Side-chain replacements in a nanobody directed at a DUF4255 protein

An isoleucine, set in a helix between a proline and a leucine, was the landmark of the site examined on the DUF4255 domain-containing protein from an Omnitrophica bacterium. The site also took in strands and loops bearing tyrosines, arginines and acidic residues.

Target sequence: MDSAESFEQHLQSLVGETVDQIGWAPILGSAISLYLGERFKFIDPSPRRIPTRSEADRLYGYTYRLHLYLCAWRIQSSEEVILTWNDHRSMEPDTFRSLLKGLEGSTVRDVQFRLPTYDLRIQFSQGLELLTFCDSAGEDNDDYDFEFSVSNFLYEVGPGGRINAEVENRLDLSSPLDESIP

Starting nanobody (VHH) sequence: QVQLVESVGGLVQPGDSLRLSCAASGPGLGIYVIAWFRQVPGKEREFVSHIPNNGNTKYADSVEGRFTISRDSAKRTVYLQMNTLAPEDTAAYYCAAVDVFDTWEVSPENVDSWGQGTLVTVSS

Predicted complex (target, then binder):
Amino acid sequence: MDSAESFEQHLQSLVGETVDQIGWAPILGSAISLYLGERFKFIDPSPRRIPTRSEADRLYGYTYRLHLYLCAWRIQSSEEVILTWNDHRSMEPDTFRSLLKGLEGSTVRDVQFRLPTYDLRIQFSQGLELLTFCDSAGEDNDDYDFEFSVSNFLYEVGPGGRINAEVENRLDLSSPLDESIP
Amino acid sequence: QVQLVESVGGLVQPGDSLRLSCAASGPGLGIYVIAWFRQVPGKEREFVSHIPNNGNTKYADSVEGRFTISRDSAKRTVYLQMNTLAPEDTAAYYCAAVDVFDTWEVSPENVDSWGQGTLVTVSS
């Protein structure tokens, strides 16, 4: 099975999942993350050295992670553009964060991608959608447009639509997050 | 895990310049912010500068205007150009990798990987 076929199958498994957390801070610039799905214990808990996070956040990772890095992106409704990747340059950080976090609690209704770039279109339950756009033909292997994790599968999409898929030891799927964990 | 190797530091005189490099390697390198920290013996490590993948560089107030952080075209090596060095810049300098998607801040407590450190001495 080639990487595009497995990517499509895993990407489609997002349908029905709810965005639990959005990751962004001013240091990230235009880069954002979406976290969805059930949480399981990390196999390598090295992040436990970060004392400002809850025990759950230090020890338990999300089934789904979507990290957008160098690609352009836009959040919109049928009526207007809500937020774009470029707005971090001039918008007040608290406003940017507030608009971005408007996706939290939204359920994925549909997901599509287009070749050759793997540009994403994710439609959410509240009439919002997230679009990505590859804006570079491909340069350095260290740069990538976005990264998508499903359980212990990782997809890295580089500029120009290069895709790499690998298996990693991220989550212990036998150890789901217990609600008693603070 | 990300591996970080700093260049050799040195002994210099006040007003001199020195350039440090940090060669980075390892899986998932693109998600890390590379930062420089420094430590005077007996004190805690303090932030010097960082360079995010897609945002603006940042500097500690004590070095702003004198130090410049940059990255080569391959983006596997980060440089710290230190100009107008003074005795108070004497310290061990450390390169650090921080996965800010999980922490949303750059501080010594949130560093995933440290380099070995390199000594810079500015004579008085």
């Amino acid at each position: 099975m080639d990487s595009a076929e497995s990517f499509e199958q895993h990407l489609q498994s997002l349908v029905g999942e709810t965005v639990d957390q959005i990751g962004w801070a001013p240091i990230l610039g235009s880069a954002i993350s979406l976290y969805l799905g059930e949480r399981f214990k990390f196999i390598d808990p090295s992040p436990r050295r970060i004392p400002t996070r809850s025990e759950a956040d230090r020890l338990y990772g999300y089934t789904y992670r979507l990290h957008l890095y160098l690609c352009a992106w836009r959040i919109q409704s049928s009526e207007e553009v809500i937020l774009t990747w470029n707005d971090h340059r001039s918008m007040e950080p608290d406003t940017f964060r507030s608009l971005l976090k408007g996706l939290e609690g939204s359920t994925v209704r549909d997901v599509q991608f287009r070749l050759p770039t793997y540009d994403l279109r994710i439609q959410f339950s509240q009439g919002l959608e997230l679009l990505t756009f590859c804006d570079s033909a491909g340069e350095d292997n260290d740069d990538y447009d976005f990264e998508f994790s499903v359980s212990n599968f990782l997809y890295e999409v580089g500029p120009g639509g290069r895709i790499n898929a690998e298996v990693e030891n991220r989550l212990d799927l036998s150890s789901p997050l217990d609600e008693s964990i603070p | 895990q990300v591996q970080l190797v700093e260049s050799v530091g040195g002994l210099v005189q006040p007003g001199d310049s020195l350039r440090l490099s940090c060669a980075a390697s390892g899986p998932g390198l693109g998600i890390y912010v590379i930062a420089w920290f420094r430590q005077v013996p007996g004190k805690e490590r303090e932030f010097v500068s960082h360079i995010p993948n897609n945002g603006n560089t940042k500097y500690a107030d004590s070095v702003e205007g004198r130090f410049t952080i940059s990255r080569d075209s391959a983006k596997r090596t980060v440089y710290l150009q230190m100009n107008t060095l003074a005795p108070e810049d004497t310290a061990a300098y450390y390169c650090a990798a921080v996965d800010v998607f999980d922490t949303w801040e750059v501080s010594p407590e949130n560093v995933d990987s440290w380099g070995q450190g390199t000594l810079v001495t500015v004579s008085s």

All structures and effects on binding described here were computed predictions, not measurements. Each variant was built from and compared with the incumbent, the best design at that point. Replacements were confined to the binder's three variable loops, CDR1 to CDR3, and numbering ran sequentially along each chain, without an antibody scheme.

(1) Glu109→Trp, in CDR3, came out ahead in the prediction and gave a new incumbent. The starting nanobody could not be placed reliably on the target, and the tryptophan made no consistent contact, so the contacts left the gain unexplained.

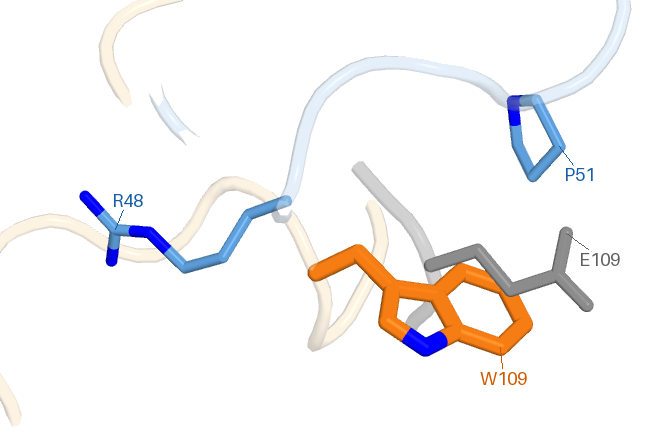
Glu109→Trp with target Arg48 and Pro51, showing the old side chain in gray, the new in orange and the target's residues in blue. Dashes in these pictures mark polar contacts in a single prediction; the text counts only contacts that most of the models share.

(2) Ile31→Arg in CDR1, with Asn54→Asp and Asn56→Asp in CDR2, came out far ahead in the prediction, and all three were carried forward. Where isoleucine had only grazed the target, Arg31 packed against its Tyr69 and formed a salt bridge with its Glu147. Asn54 had contacted target Ser30 and Tyr69; Asp54 hydrogen-bonded to target Ser30 and His88 and paired with Arg89. Asp56 merely brushed target Pro26, while the backbone of binder Leu29 and Gly30 gained bonds to target Asp143. Charge complementarity in both loops plausibly helped, although no replacement was tested alone.

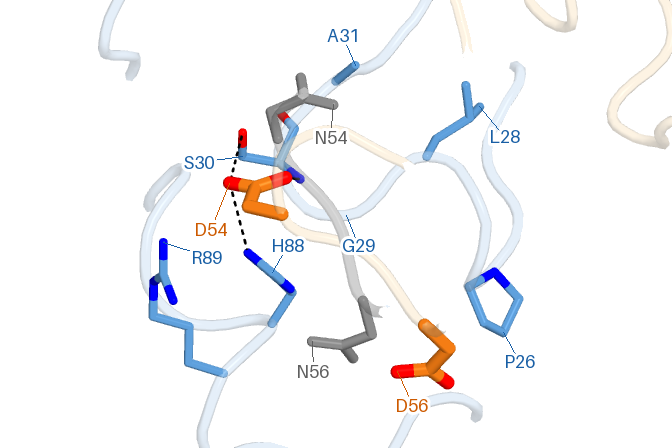
Asn54→Asp and Asn56→Asp with target Pro26, Ser30, His88 and Arg89.

(3) Val106→Leu and Trp109→Gln, both in CDR3, left the variant behind in the prediction. The longer leucine reached target Ile27 better than valine had, but glutamine kept none of the packing that tryptophan now made on target Arg49, Ile50 and Pro51. The binder shifted and lost its backbone bonds to target Asp143. Removing the broad indole ring may have cost more than the leucine supplied.

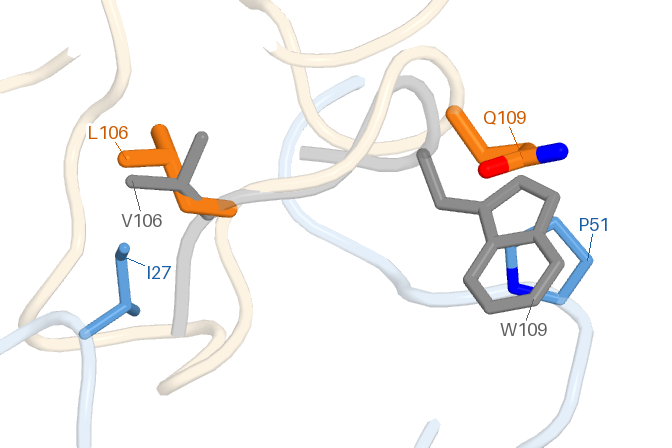
Trp109→Gln and Val106→Leu with target Ile27 and Pro51, the old binder laid onto the new pose.

(4) The prediction put Asp54→Thr in CDR2 with Trp104→Glu in CDR3 behind the incumbent. Neutral threonine bonded to the target backbone at Leu28 and Ser30, but gave up the links to target His88 and Arg89. Glutamate contacted target Gly23 and Trp24 without covering Gln21 and Tyr35 as tryptophan had. Either the lost salt bridge or the altered CDR3 packing could have been responsible.

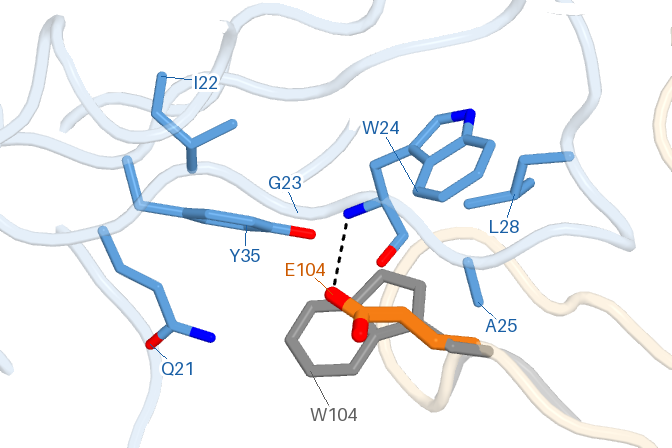
Trp104→Glu with target Gln21, Gly23, Trp24 and Tyr35.

(5) Asn110→Glu, a single CDR3 replacement, came out far behind in the prediction. Asparagine had only skimmed target Pro47, whereas glutamate lay against target Ile50. The pose moved, however, separating binder Pro52 from target Ile27 and binder Val100 from target Leu28. The local contacts did not explain so large a penalty, which may have reflected these hydrophobic losses elsewhere.

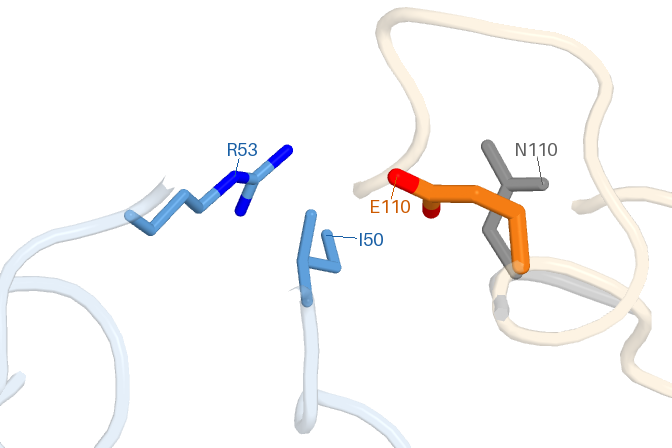
Asn110→Glu with target Ile50 and Arg53, the old binder laid onto the new pose.

(6) A variant combining Pro27→Asn in CDR1 with Thr103→Arg and Asn110→Ser in CDR3 fell behind in the prediction. Binder position 27 remained peripheral. Arg103 retained threonine's packing on target Ile50 and added hydrogen bonds with target Pro47 and Arg53. Ser110 also reached that isoleucine, but binder Trp109 came away from target Arg49. The added contacts thus brought no net benefit, and the cause remained unclear.

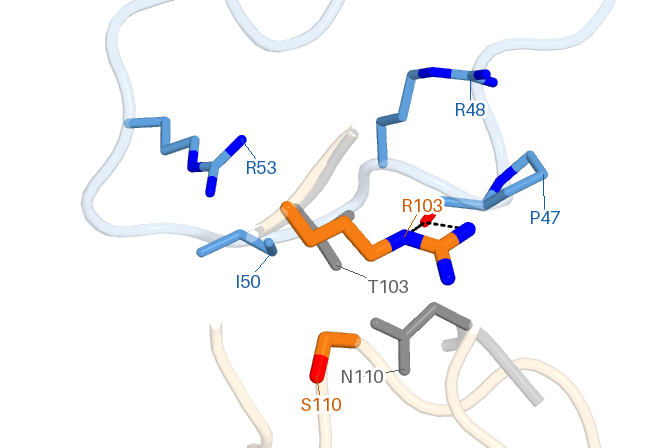
Thr103→Arg and Asn110→Ser with target Pro47, Arg48, Ile50 and Arg53.

(7) With Gly28→Ala in CDR1 and Val100→Asp in CDR3, the design came out far behind in the prediction. Alanine lost glycine's backbone bond to target Asp142. Valine had rested on target Ile27 and Leu28, a nonpolar pair offering nothing to a carboxylate, and aspartate found no stable partner. The binder shifted, and its Asp102 lost salt bridges to target Arg48 and Arg65. The misplaced charge was the likelier cause, though it was not isolated.

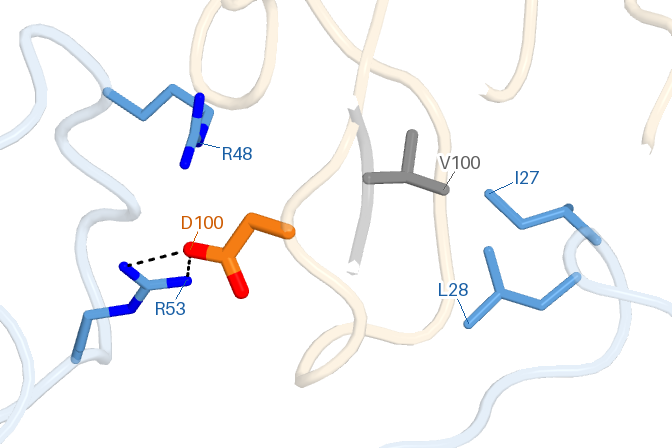
Val100→Asp with target Ile27, Leu28, Arg48 and Arg53.

(8) Leu29→Phe, Asp56→Asn and Trp109→Tyr, one in each loop, came out about level in the prediction and were not retained. Phe29 preserved the bond to target Asp143, which used the binder's backbone. Asn56 engaged target Pro26 and Ile27 more closely than aspartate had, whereas Tyr109 abandoned tryptophan's packing and only grazed target Ser46 and Pro47. Gains and losses may have cancelled.

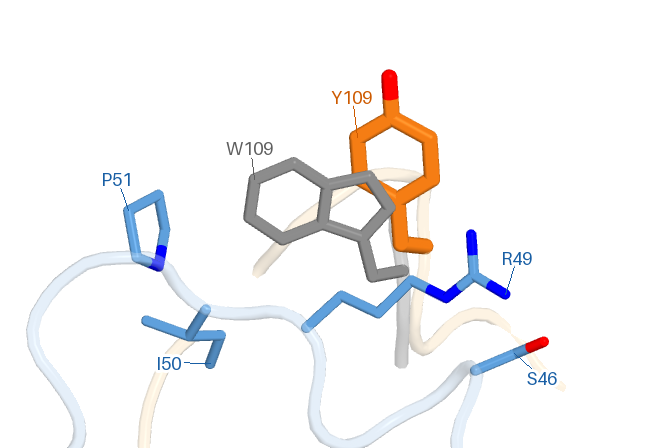
Trp109→Tyr with target Ser46, Arg49, Ile50 and Pro51.

(9) Asp54→Ser in CDR2, together with Phe101→Met and Trp104→Asp in CDR3, finished far behind in the prediction. The binder adopted a different pose, in which serine lacked the pairing with target Arg89. Phenylalanine had packed among target Leu28, Ala31, His67 and Tyr69, but methionine met only Tyr35. Asp104 lay on target Pro26, away from tryptophan's former partners. Two aromatic side chains and a salt bridge vanished together, so their costs could not be separated.

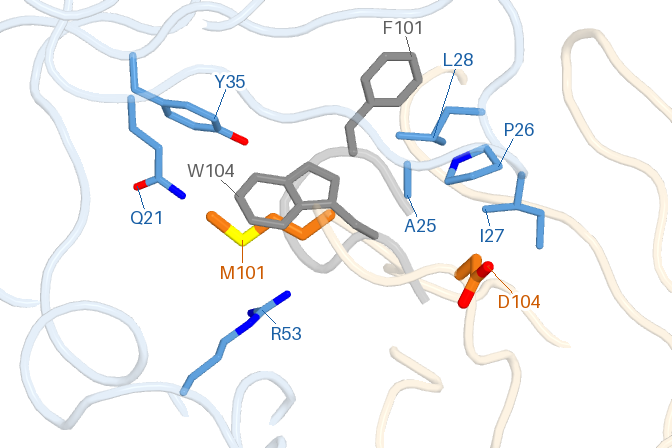
Phe101→Met and Trp104→Asp with target Gln21, Pro26, Leu28 and Tyr35.

(10) Pro27→Ala, Asp54→His and Asn110→Gln, spread across the three loops, came out far behind in the prediction. No reliable pose emerged, so new contacts could not be assigned. Of the original residues, only Asp54 had been closely engaged, and histidine could not supply its negative charge to target Arg89. Position 110, however, had already proved sensitive on its own.

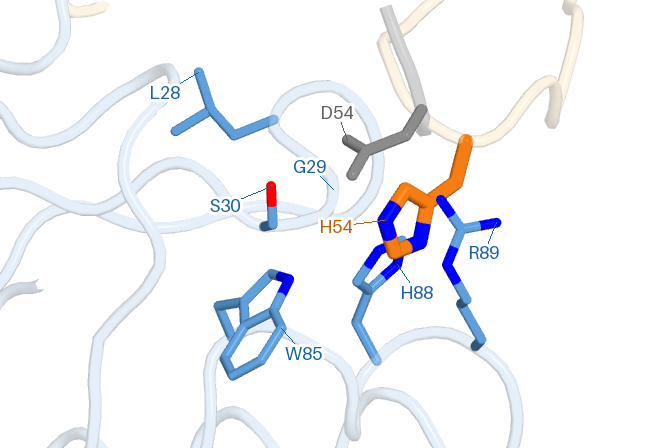
Asp54→His with target Ser30, His88 and Arg89, the variant laid onto the earlier design's pose.

(11) For Leu29→Arg in CDR1 and Asp56→Lys in CDR2, the prediction was roughly a tie, and the incumbent stood. Arg29 exchanged the backbone bond to target Asp143 for salt bridges with target Asp140 and Asp142. Lys56 packed against target Pro26 and bonded to its backbone. Both positions appeared tolerant, perhaps because polar contacts at an interface's edge compete with water.

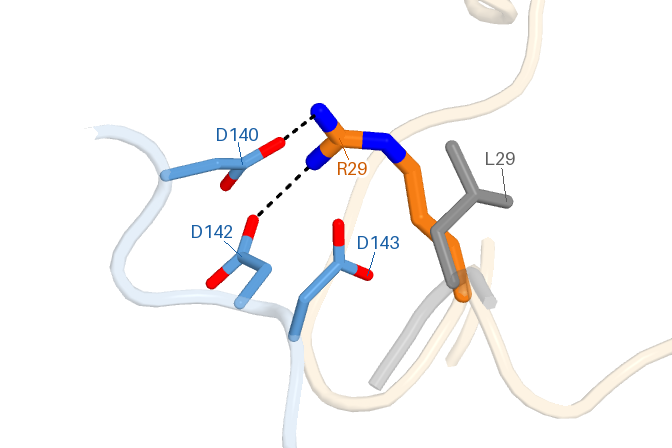
Leu29→Arg with target Asp140, Asp142 and Asp143.

(12) Gly28→Lys in CDR1 and Trp104→Arg in CDR3 came out ahead in the prediction, and this variant became the incumbent. Lysine traded glycine's backbone bond with target Asp142 for a salt bridge to target Glu156. Arginine left target Gln21 and Tyr35 and lay along Gly23, Trp24, Ala25 and Leu28, despite the like charge of target Arg53 nearby. Binder Arg31 and Trp109 lost some packing. The new ion pair, the long arginine's fit, or both presumably outweighed these costs.

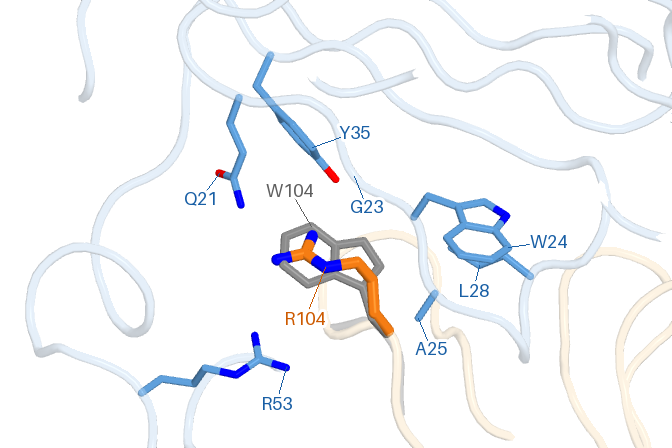
Trp104→Arg with target Gly23, Trp24, Ala25, Leu28 and Arg53.

(13) The CDR3 pair Phe101→Val and Asn110→Asp landed far behind in the prediction. Valine kept the backbone bond to target Tyr35 and touched target Arg65 and His67, but no longer reached Leu28, Ala31 or Tyr69. Asp110 lost the packing on target Ile50 that asparagine made in this incumbent, and the pose shifted. Valine was probably too small to replace the ring, although the aspartate may have contributed as much.

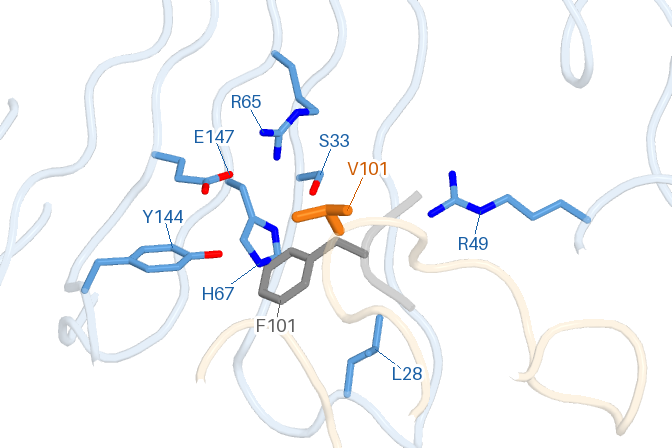
Phe101→Val with target Leu28, Ser33, Arg65 and His67.

(14) When Pro52→Asn in CDR2 accompanied Asn110→Asp, the variant came out far behind in the prediction. Proline's nonpolar packing on target Ile27 gave way to a hydrogen bond with that residue's backbone, and Asp110 again left target Ile50. As the binder shifted, its Phe101 lost target Leu28 and Ala31. The aspartate shared with the preceding variant, like the earlier glutamate, suggested that position 110 tolerated acids poorly.

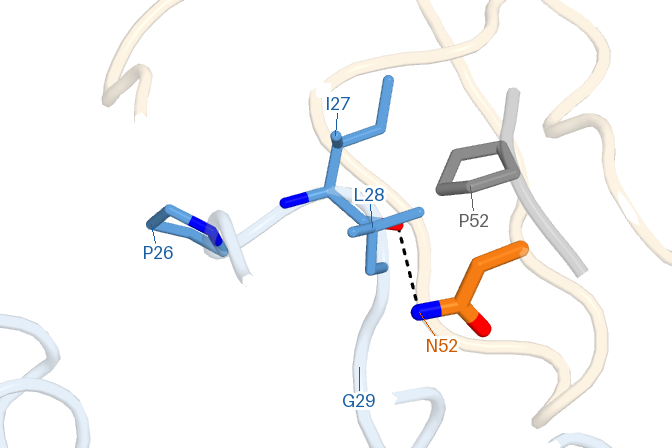
Pro52→Asn with target Pro26, Ile27, Leu28 and Gly29.

(15) Thr103→Ser and Ser107→Arg, both in CDR3, trailed the incumbent in the prediction. Lacking threonine's methyl group, Ser103 only brushed target Ile50 and Arg53, while Arg107 lost serine's faint contact with that isoleucine. Binder Asp102 also lost its hydrogen bond to target Tyr35 and its salt bridge to target Arg65, suggesting a less well-seated loop.

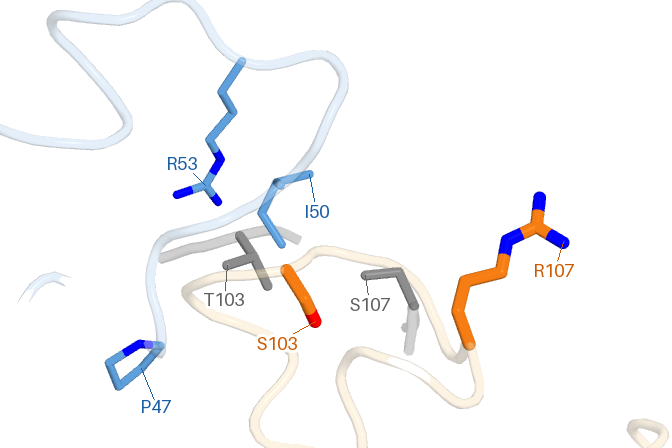
Thr103→Ser and Ser107→Arg with target Pro47, Ile50 and Arg53.

(16) The adjacent CDR3 replacements Asp102→Glu and Thr103→Ser came out behind in the prediction. Glutamate preserved the salt bridges to target Arg48 and Arg65 but lost aspartate's hydrogen bond and packing with target Tyr35. Serine here stayed against target Ile50, without threonine's backbone bond to target Arg53. The acid's length may therefore have mattered, although the serine could not be excluded as the cause.

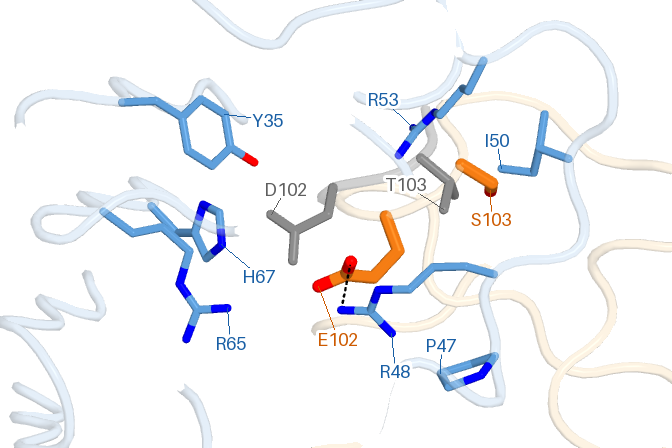
Asp102→Glu and Thr103→Ser with target Tyr35, Arg48, Ile50, Arg53 and Arg65.

The best design overall was variant 12, carrying Gly28→Lys, Ile31→Arg, Asn54→Asp, Asn56→Asp, Trp104→Arg and Glu109→Trp. It came out far ahead of the starting nanobody in the prediction, with an interface modelled at moderate confidence.

Final sequence: QVQLVESVGGLVQPGDSLRLSCAASGPKLGRYVIAWFRQVPGKEREFVSHIPNDGDTKYADSVEGRFTISRDSAKRTVYLQMNTLAPEDTAAYYCAAVDVFDTREVSPWNVDSWGQGTLVTVSS

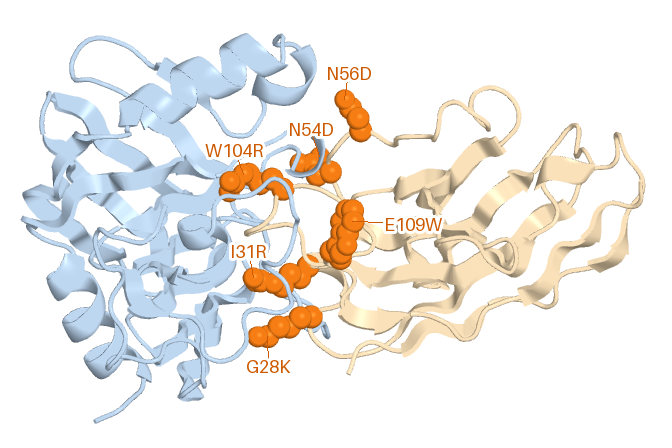
The whole final complex, with the target in pale blue, the binder in pale orange and side chains that differ from the start as orange spheres.

Taken together, the predictions favored a binder that covered target Ile27 and Leu28 with largely nonpolar side chains, here Val33, His50, Pro52, Val100 and the aromatic Phe101. Around this core they favored matched charges: short acids at binder positions 54, facing target Arg89, and 102, facing target Arg48 and Arg65, with bases at binder positions 28 and 31, facing target Glu156 and Glu147. Binder Thr103, Glu105, Trp109 and Asn110 covered the target's Ile50 and Pro51, and arginine served at binder position 104, while positions 29 and 56 accepted varied side chains.

The predictions disfavored variants that removed the binder's Asp54, shrank its Phe101 or Thr103, made positions 52 or 100 polar, or placed an acid at 104. Most of these preferences were inferred from combined replacements. The most direct warning concerned binder Asn110, where glutamate alone was very costly and every variant that replaced the asparagine came out behind.